Student: The site on this AsnC family transcriptional regulator is a helix beside a strand, with greasy isoleucines lying among charged side chains. How can a 64-residue minibinder cover the nonpolar surface while accommodating the polar groups around it?

The target sequence is: MDAIDRQLIDLLRDNARLPYAELARQVGLSAPAVHERVGKLESSGVIQGYRAEIHPEAVGLPLTAVIGIVHDSSGDTDGILEALREHREIESCYFMAGEESFLCKARVKTISDLERLIIELNRVKGVARTRTAIALSTKWEGRSQSASMERQASAASPG

The starting binder is: SNDPDVFPIRFEVPIDELEEYKDLIESRIDEFRAGSDLLEIRVSRFRRGGRPWLRIDNTFRRRQ

Predicted structure:
Amino acid sequence: MDAIDRQLIDLLRDNARLPYAELARQVGLSAPAVHERVGKLESSGVIQGYRAEIHPEAVGLPLTAVIGIVHDSSGDTDGILEALREHREIESCYFMAGEESFLCKARVKTISDLERLIIELNRVKGVARTRTAIALSTKWEGRSQSASMERQASAASPG
Amino acid sequence: SNDPDVFPIRFEVPIDELEEYKDLIESRIDEFRAGSDLLEIRVSRFRRGGRPWLRIDNTFRRRQ
């Protein structure tokens, strides 16, 4: 992966809807050359995919909670992961290095839906206990570490 | 932890009877939510009389 590929990645991280003609102009290549490079980044798995970022309230999911899960002495974390995958409310799942086995972010419509989810998670074989904290708001999520993000951060802190 | 407006509400229910008590638990939580905000839910398993049980601890804060 060369400097042009890194530049293309940064541009796409900031705006995945940039046309190939605009990407080509910015990196100094032809549109077909950019198409080929982006295609290789996709096929190699460097670019894992494209998604729209949707405001959860707009789709009826205003409640966000963070769920910590502690496994029991059986240590069957694979079984827990399989069960977690069945719950579409869980949008993020991290296998943790500490005493909690998993840390998850869930988005739901109501407190009653959250309670039902938590109860179902505690019925999963291998789960010893859970801790759920209700988020008051999401301040940011999925923030890019691109070079343009560094420039924006510097400009946002005037003396 | 020393906030006088923060208080816990605990439910303990046998796992094999959970469906029977689910609506009652939800109704009780809704009553407290009328004047309080739910901050945190802790759930754990324990044994009583040779049966598995759930302990559900809800932490609320009273609204002003």

Tutor: Initially, the binder's second strand pairs with the target's strand, while its helix rests against the target's helix. All structures and outcomes here are computed predictions, so real binding may differ. Residues numbered above 100 belong to the target, and the others we discuss to the binder. Each round is compared with the parent sequence, the best design so far.

Student: What happens with Glu26Leu and Arg45Lys?

Tutor: The pair is predicted to bind better and becomes the parent sequence. On the binder's helix, Glu26 sits near the similarly negative Glu115, whereas leucine packs against Glu115 and Arg116. On the pairing strand, Lys45 keeps arginine's hydrogen bonds to the target backbone at Asn122 and Ala128, and adds Val124 and Val127. Reduced repulsion, extra hydrogen bonding or both could be responsible.

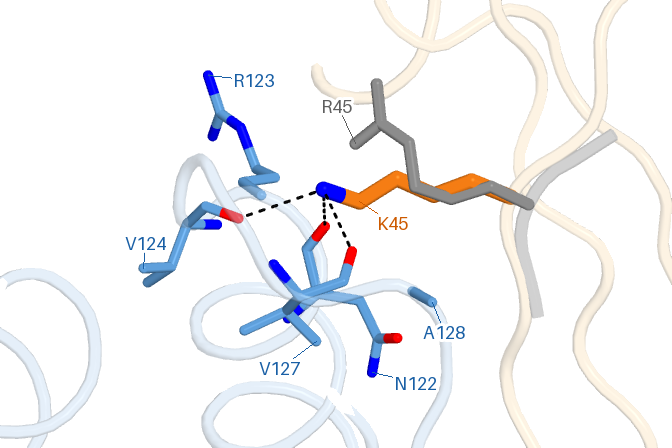
Arg45Lys near target Asn122, Val124, Val127 and Ala128, with the old side chain gray, the new one orange and target residues blue. Throughout, dashed lines are the polar contacts of just the one model drawn; the text follows the consensus of the predictions, so the two can differ.

Student: And Ile29Tyr, on the helix?

Tutor: Predicted affinity falls sharply. Either residue touches target Glu115, but binder Ile41 loses Leu114 and Glu115, and Ile56 loses Ile119. The larger ring may disturb neighboring packing, outweighing a new salt bridge from Glu40 to Arg131.

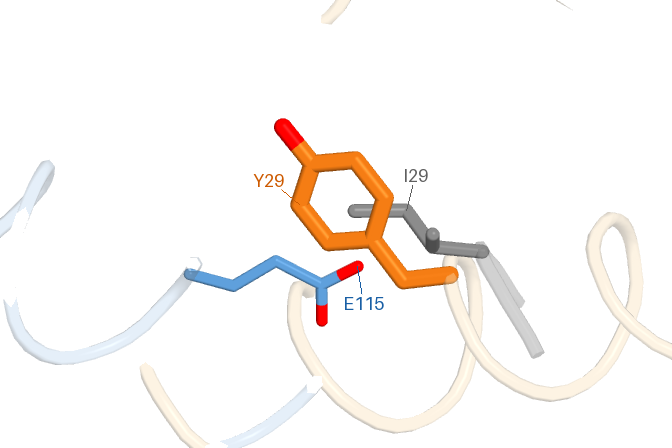
Ile29Tyr beside target Glu115.

Student: What about Leu18Glu with Ile41Trp?

Tutor: That ranks lower. Glu18 trades leucine's packing against target Arg123 for a salt bridge, but brings negative charge near Glu115. Trp41 keeps isoleucine's contacts and also reaches Ile111. Repulsion or crowding could explain the loss.

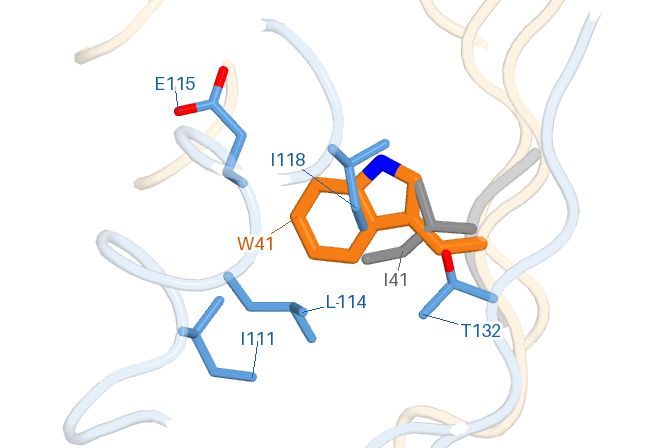
Ile41Trp among target Ile111, Leu114, Glu115, Ile118 and Thr132.

Student: How do Lys22Met and Leu39Trp fare?

Tutor: They give a predicted gain, and both are carried forward. Helix residue 22 still lies against target Ile119, and strand residue 39 still bonds to Ile134 through the backbone. Elsewhere, Leu26 gains Ser112 while Leu38 loses Ile134. Uncharged methionine may suit the greasy Ile119 better, though neither mutation can be credited alone.

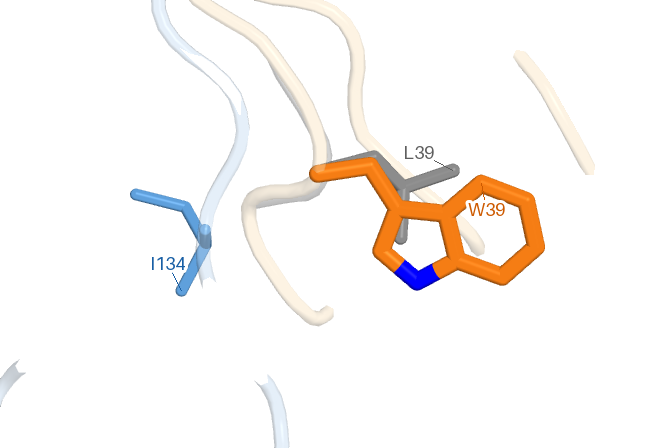
Leu39Trp beside target Ile134.

Student: What does Arg42Met do?

Tutor: Predicted binding is about unchanged, so the parent sequence stays. Methionine preserves this strand position's packing against target Arg131 and removes a pairing of positive charges. That repulsion apparently costs little, perhaps because water screens it.

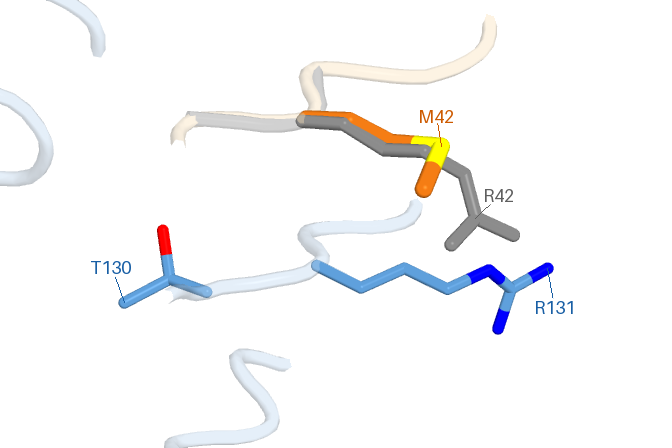
Arg42Met near target Thr130 and Arg131.

Student: And Leu26Phe together with Ile29Phe?

Tutor: They are predicted to impair binding. Phe26 exchanges target Ser112 for Ile119, while Phe29 only grazes Glu115. Ile41 also loses Glu115, and the negative Asp30 ends up near it. The rings may make the helices fit less snugly.

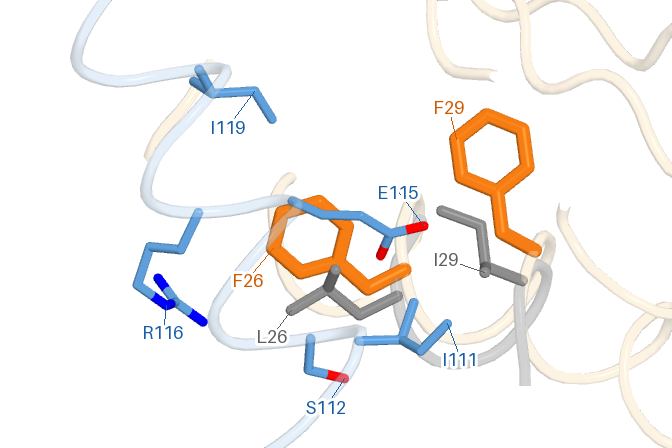
Leu26Phe and Ile29Phe with target Ile111, Ser112, Glu115, Arg116 and Ile119.

Student: What comes of Leu26His with Ser44Gly?

Tutor: A predicted loss. Histidine hydrogen-bonds to target Glu115 but gives up leucine's contact with Arg116. Residue 44 hardly meets the target either way, although neighboring Lys45 loses its bond to Val124. Poorer helix packing or a strand loosened by glycine could contribute.

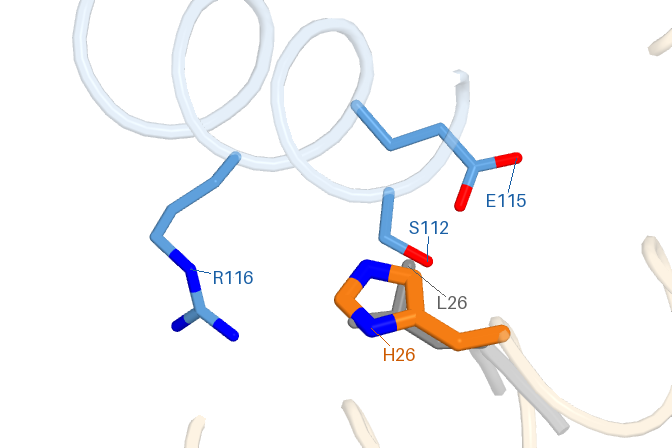
Leu26His near target Ser112, Glu115 and Arg116.

Student: How about Val43Asn and Asn58Arg?

Tutor: They rank far lower. Asn43 retains valine's contacts, but puts a polar amide against target Ile118, probably at a cost in shedding water. On the third strand, Arg58 turns a marginal contact with Glu115 into a salt bridge, while Ile29 loses Glu115 and Leu38 loses Ile111. Either mutation may be at fault.

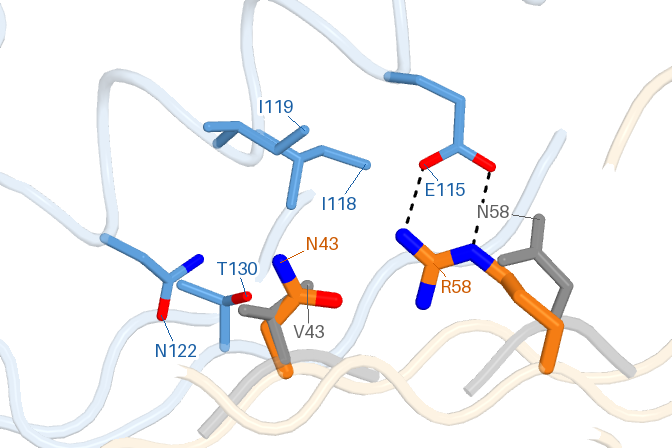
Val43Asn and Asn58Arg with target Glu115, Ile118, Asn122 and Thr130.

Student: And Ile41Tyr with Asn58Leu?

Tutor: That variant is predicted to bind much worse. It cannot be placed reliably on the target, so its contacts are unknown. Ile41 nestles against Leu114, Glu115 and Ile118 in the parent sequence, where tyrosine's hydroxyl might be unwelcome, but that is conjecture.

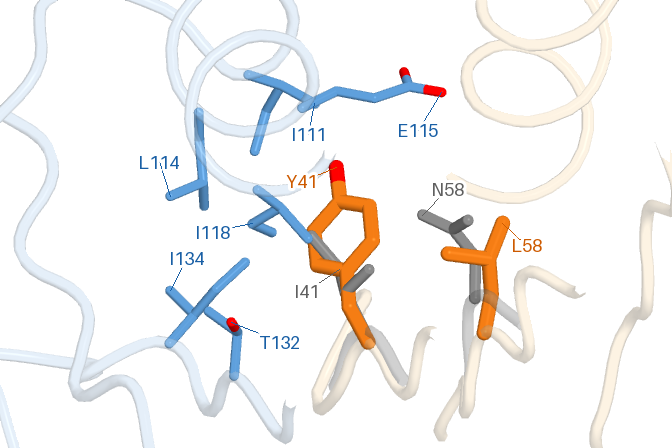
Ile41Tyr and Asn58Leu with target Ile111, Leu114, Glu115 and Ile118.

Student: What follows from Ile41Met and Lys45Arg?

Tutor: A large predicted loss. Met41 touches target Ile119 instead of Leu114, and Arg45 lacks lysine's hydrogen bonds to Asn122, Val124 and Val127, though its backbone pairs with Ala128. Trp39 also loses its backbone bond to Ile134, suggesting that both ends of the strand sit less well.

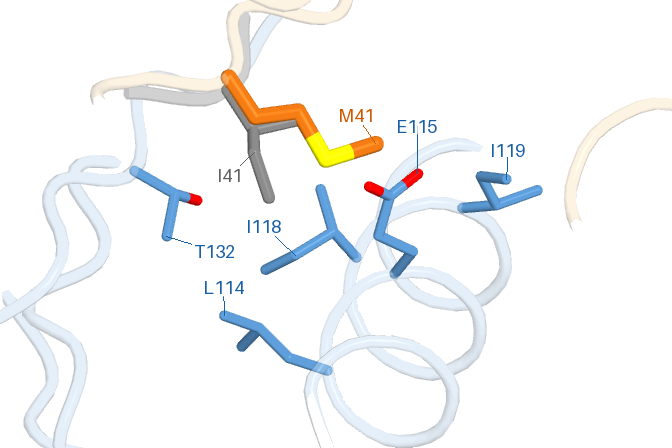
Ile41Met among target Leu114, Glu115, Ile118, Ile119 and Thr132.

Student: What about Leu26Trp alone?

Tutor: Predicted affinity falls. Tryptophan meets the same Ser112, Glu115 and Arg116 as leucine, while binder Asp23 loses a salt bridge to Arg116. The contacts explain little here, though leucine may simply fit better.

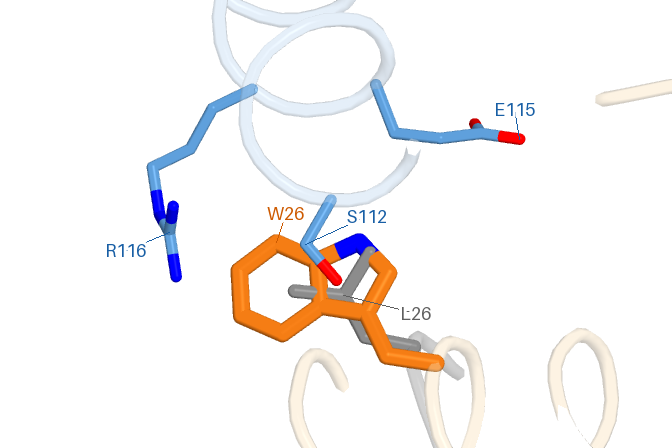
Leu26Trp against target Ser112, Glu115 and Arg116.

Student: And Leu38Glu, on the pairing strand?

Tutor: It ranks far lower, with no dependable binding geometry. Leucine covers target Ile111, and a carboxylate there would probably lose water without finding a polar partner.

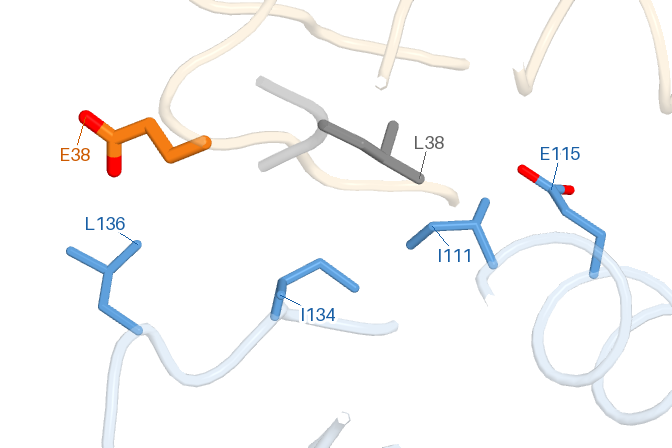
Leu38Glu, overlaid on the earlier design's pose, near target Ile111, Glu115, Ile134 and Leu136.

Student: How do Met22Tyr and Trp39Phe compare?

Tutor: They rank about level with the parent sequence and are not kept. Tyr22 retains target Ile119 and adds Arg116, while Phe39 preserves the backbone bond to Ile134. Both positions seem to allow some variety.

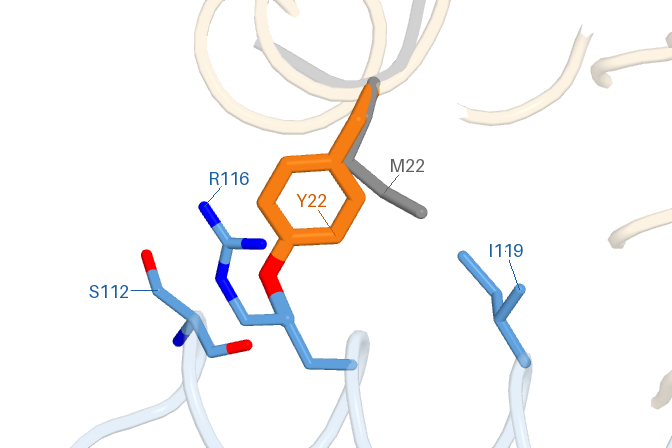
Met22Tyr near target Ser112, Arg116 and Ile119.

Student: What does Val43Arg do?

Tutor: It is predicted to impair binding severely. Valine contacts target Ile118 and Asn122 and pairs with the Thr130 backbone. With arginine, the binder sits differently and residue 43 finds no consistent partner. A long, charged side chain probably cannot be accommodated there.

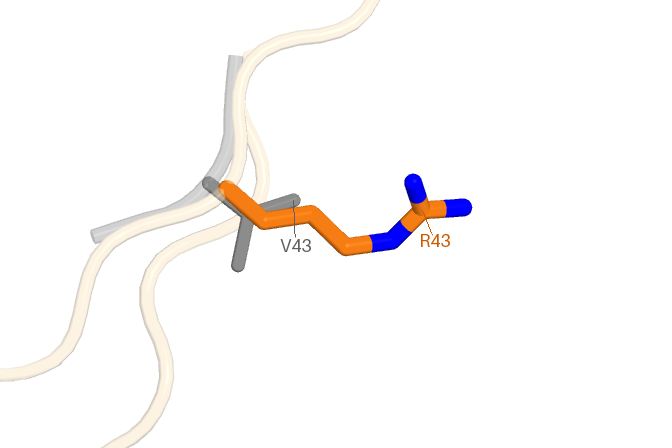
Val43Arg, with the old binder overlaid on the new pose and no target residue close enough to draw.

Student: And Trp39Leu with Arg42Ile?

Tutor: Predicted affinity holds roughly steady, and the parent sequence stays. Leu39 keeps the backbone bond to target Ile134, while Ile42 touches Arg129 as well as Arg131, without the like charge. This suggests that tryptophan is not essential at 39.

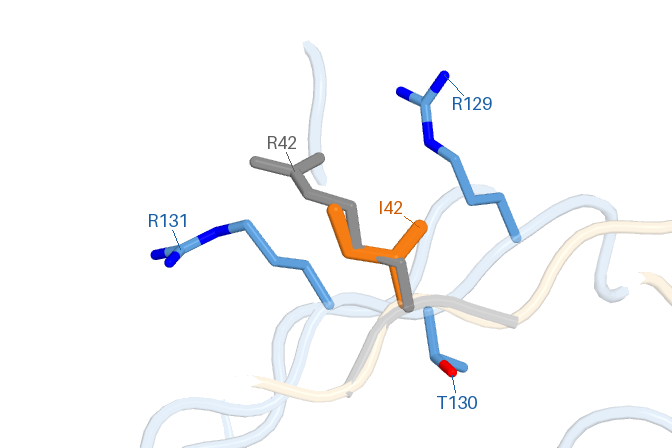
Arg42Ile beside target Arg129, Thr130 and Arg131.

Student: What about Leu18His and Ile41Val?

Tutor: There is little predicted change, and neither is adopted. His18 keeps leucine's contacts with target Ile119 and Arg123. Val41 loses Leu114 and Glu115 but holds Ile118 and the Thr132 backbone bond. Valine shares isoleucine's strand-friendly branching, which may be enough.

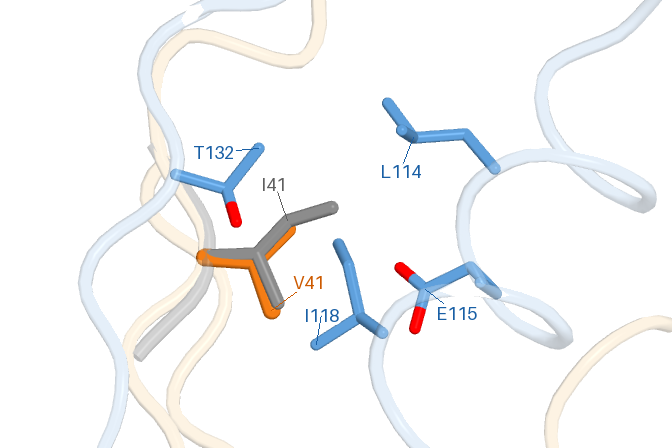
Ile41Val with target Leu114, Glu115, Ile118 and Thr132.

Student: How does Val43Gln fare with Asn58Arg?

Tutor: Predicted affinity drops steeply. Gln43 hydrogen-bonds to the target backbone at Ile118 and swaps Asn122 packing for Ile119, while Arg58 again bridges to Glu115. However, Leu38 loses Ile111 and Trp39 loses its bond to Ile134. The new polar contacts seem to come at the expense of the strand's fit.

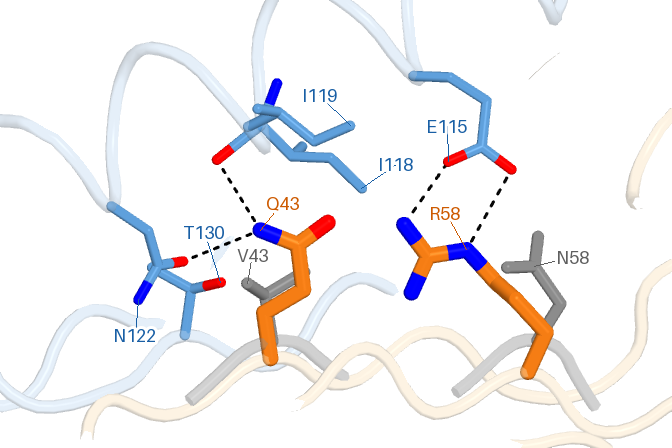
Val43Gln and Asn58Arg with target Glu115, Ile118, Ile119, Asn122 and Thr130.

Student: And Ile41Lys with Lys45Pro?

Tutor: They are predicted to bind far worse. The binder shifts, and neither position keeps a stable hold on the target. Lysine would bring charge against Leu114 and Ile118, while proline lacks both a backbone NH and the amine that can reach the target's loop. Either could upset the pairing.

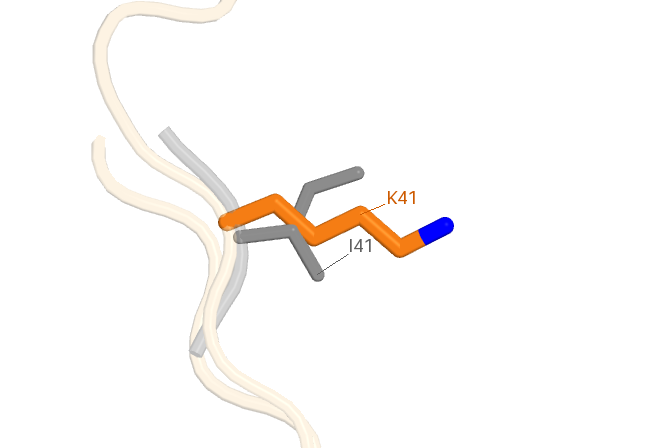
Ile41Lys, with the old binder superimposed on the new pose and no target residue near enough to show.

Student: What happens with Arg33Gly?

Tutor: It is predicted to improve binding and is carried forward. Arg33 leans on target Ile111, which glycine scarcely reaches. Ile29 now meets Ile111, Asp30 hydrogen-bonds to Ser112, and Leu38 regains Ile134. Removing the long side chain may let the helix settle, although some contacts go, including Val43 with Ile118 and Asp23 with Arg116.

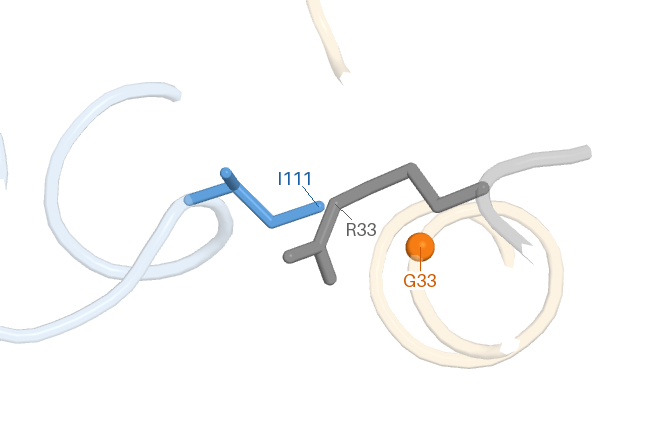
Arg33Gly beside target Ile111.

Student: Which design ranks highest overall?

Tutor: The one carrying Lys22Met, Glu26Leu, Arg33Gly, Leu39Trp and Arg45Lys. It is predicted to bind far better than the start, with a confidently modelled interface.

Its sequence is: SNDPDVFPIRFEVPIDELEEYMDLILSRIDEFGAGSDLWEIRVSKFRRGGRPWLRIDNTFRRRQ

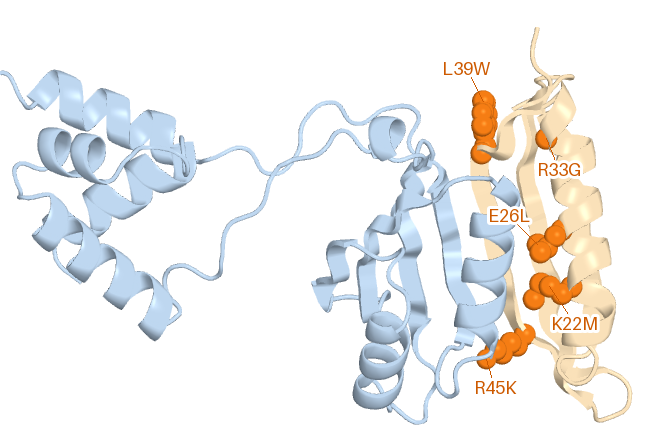
The final complex, with the target pale blue, the binder pale orange and side chains that differ from the start as orange spheres.

Student: So what does this target want from a binder?

Tutor: The predictions favor a strand whose backbone at 39, 41 and 43 pairs with target Ile134, Thr132 and Thr130. Its side chains facing the target's helix are best kept compact and nonpolar: leucine at 38, isoleucine or perhaps valine at 41, and valine at 43. Lysine at 45 adds hydrogen bonds to the backbone around the target's loop.

On the binder's helix, they favor Leu26 and Ile29 against Glu115, with glycine at 33. Positions 18 and 22 cover Ile119 and appear more tolerant, as do the side chains at 39 and 42.

They argue against glutamate at 38, polar or charged residues at 43, and rings at 26 or 29. Longer or bulkier residues at 41 and arginine at 58 also look unfavorable, though these appear only alongside other mutations. A new salt bridge is not expected to help if it costs nonpolar packing or strand pairing.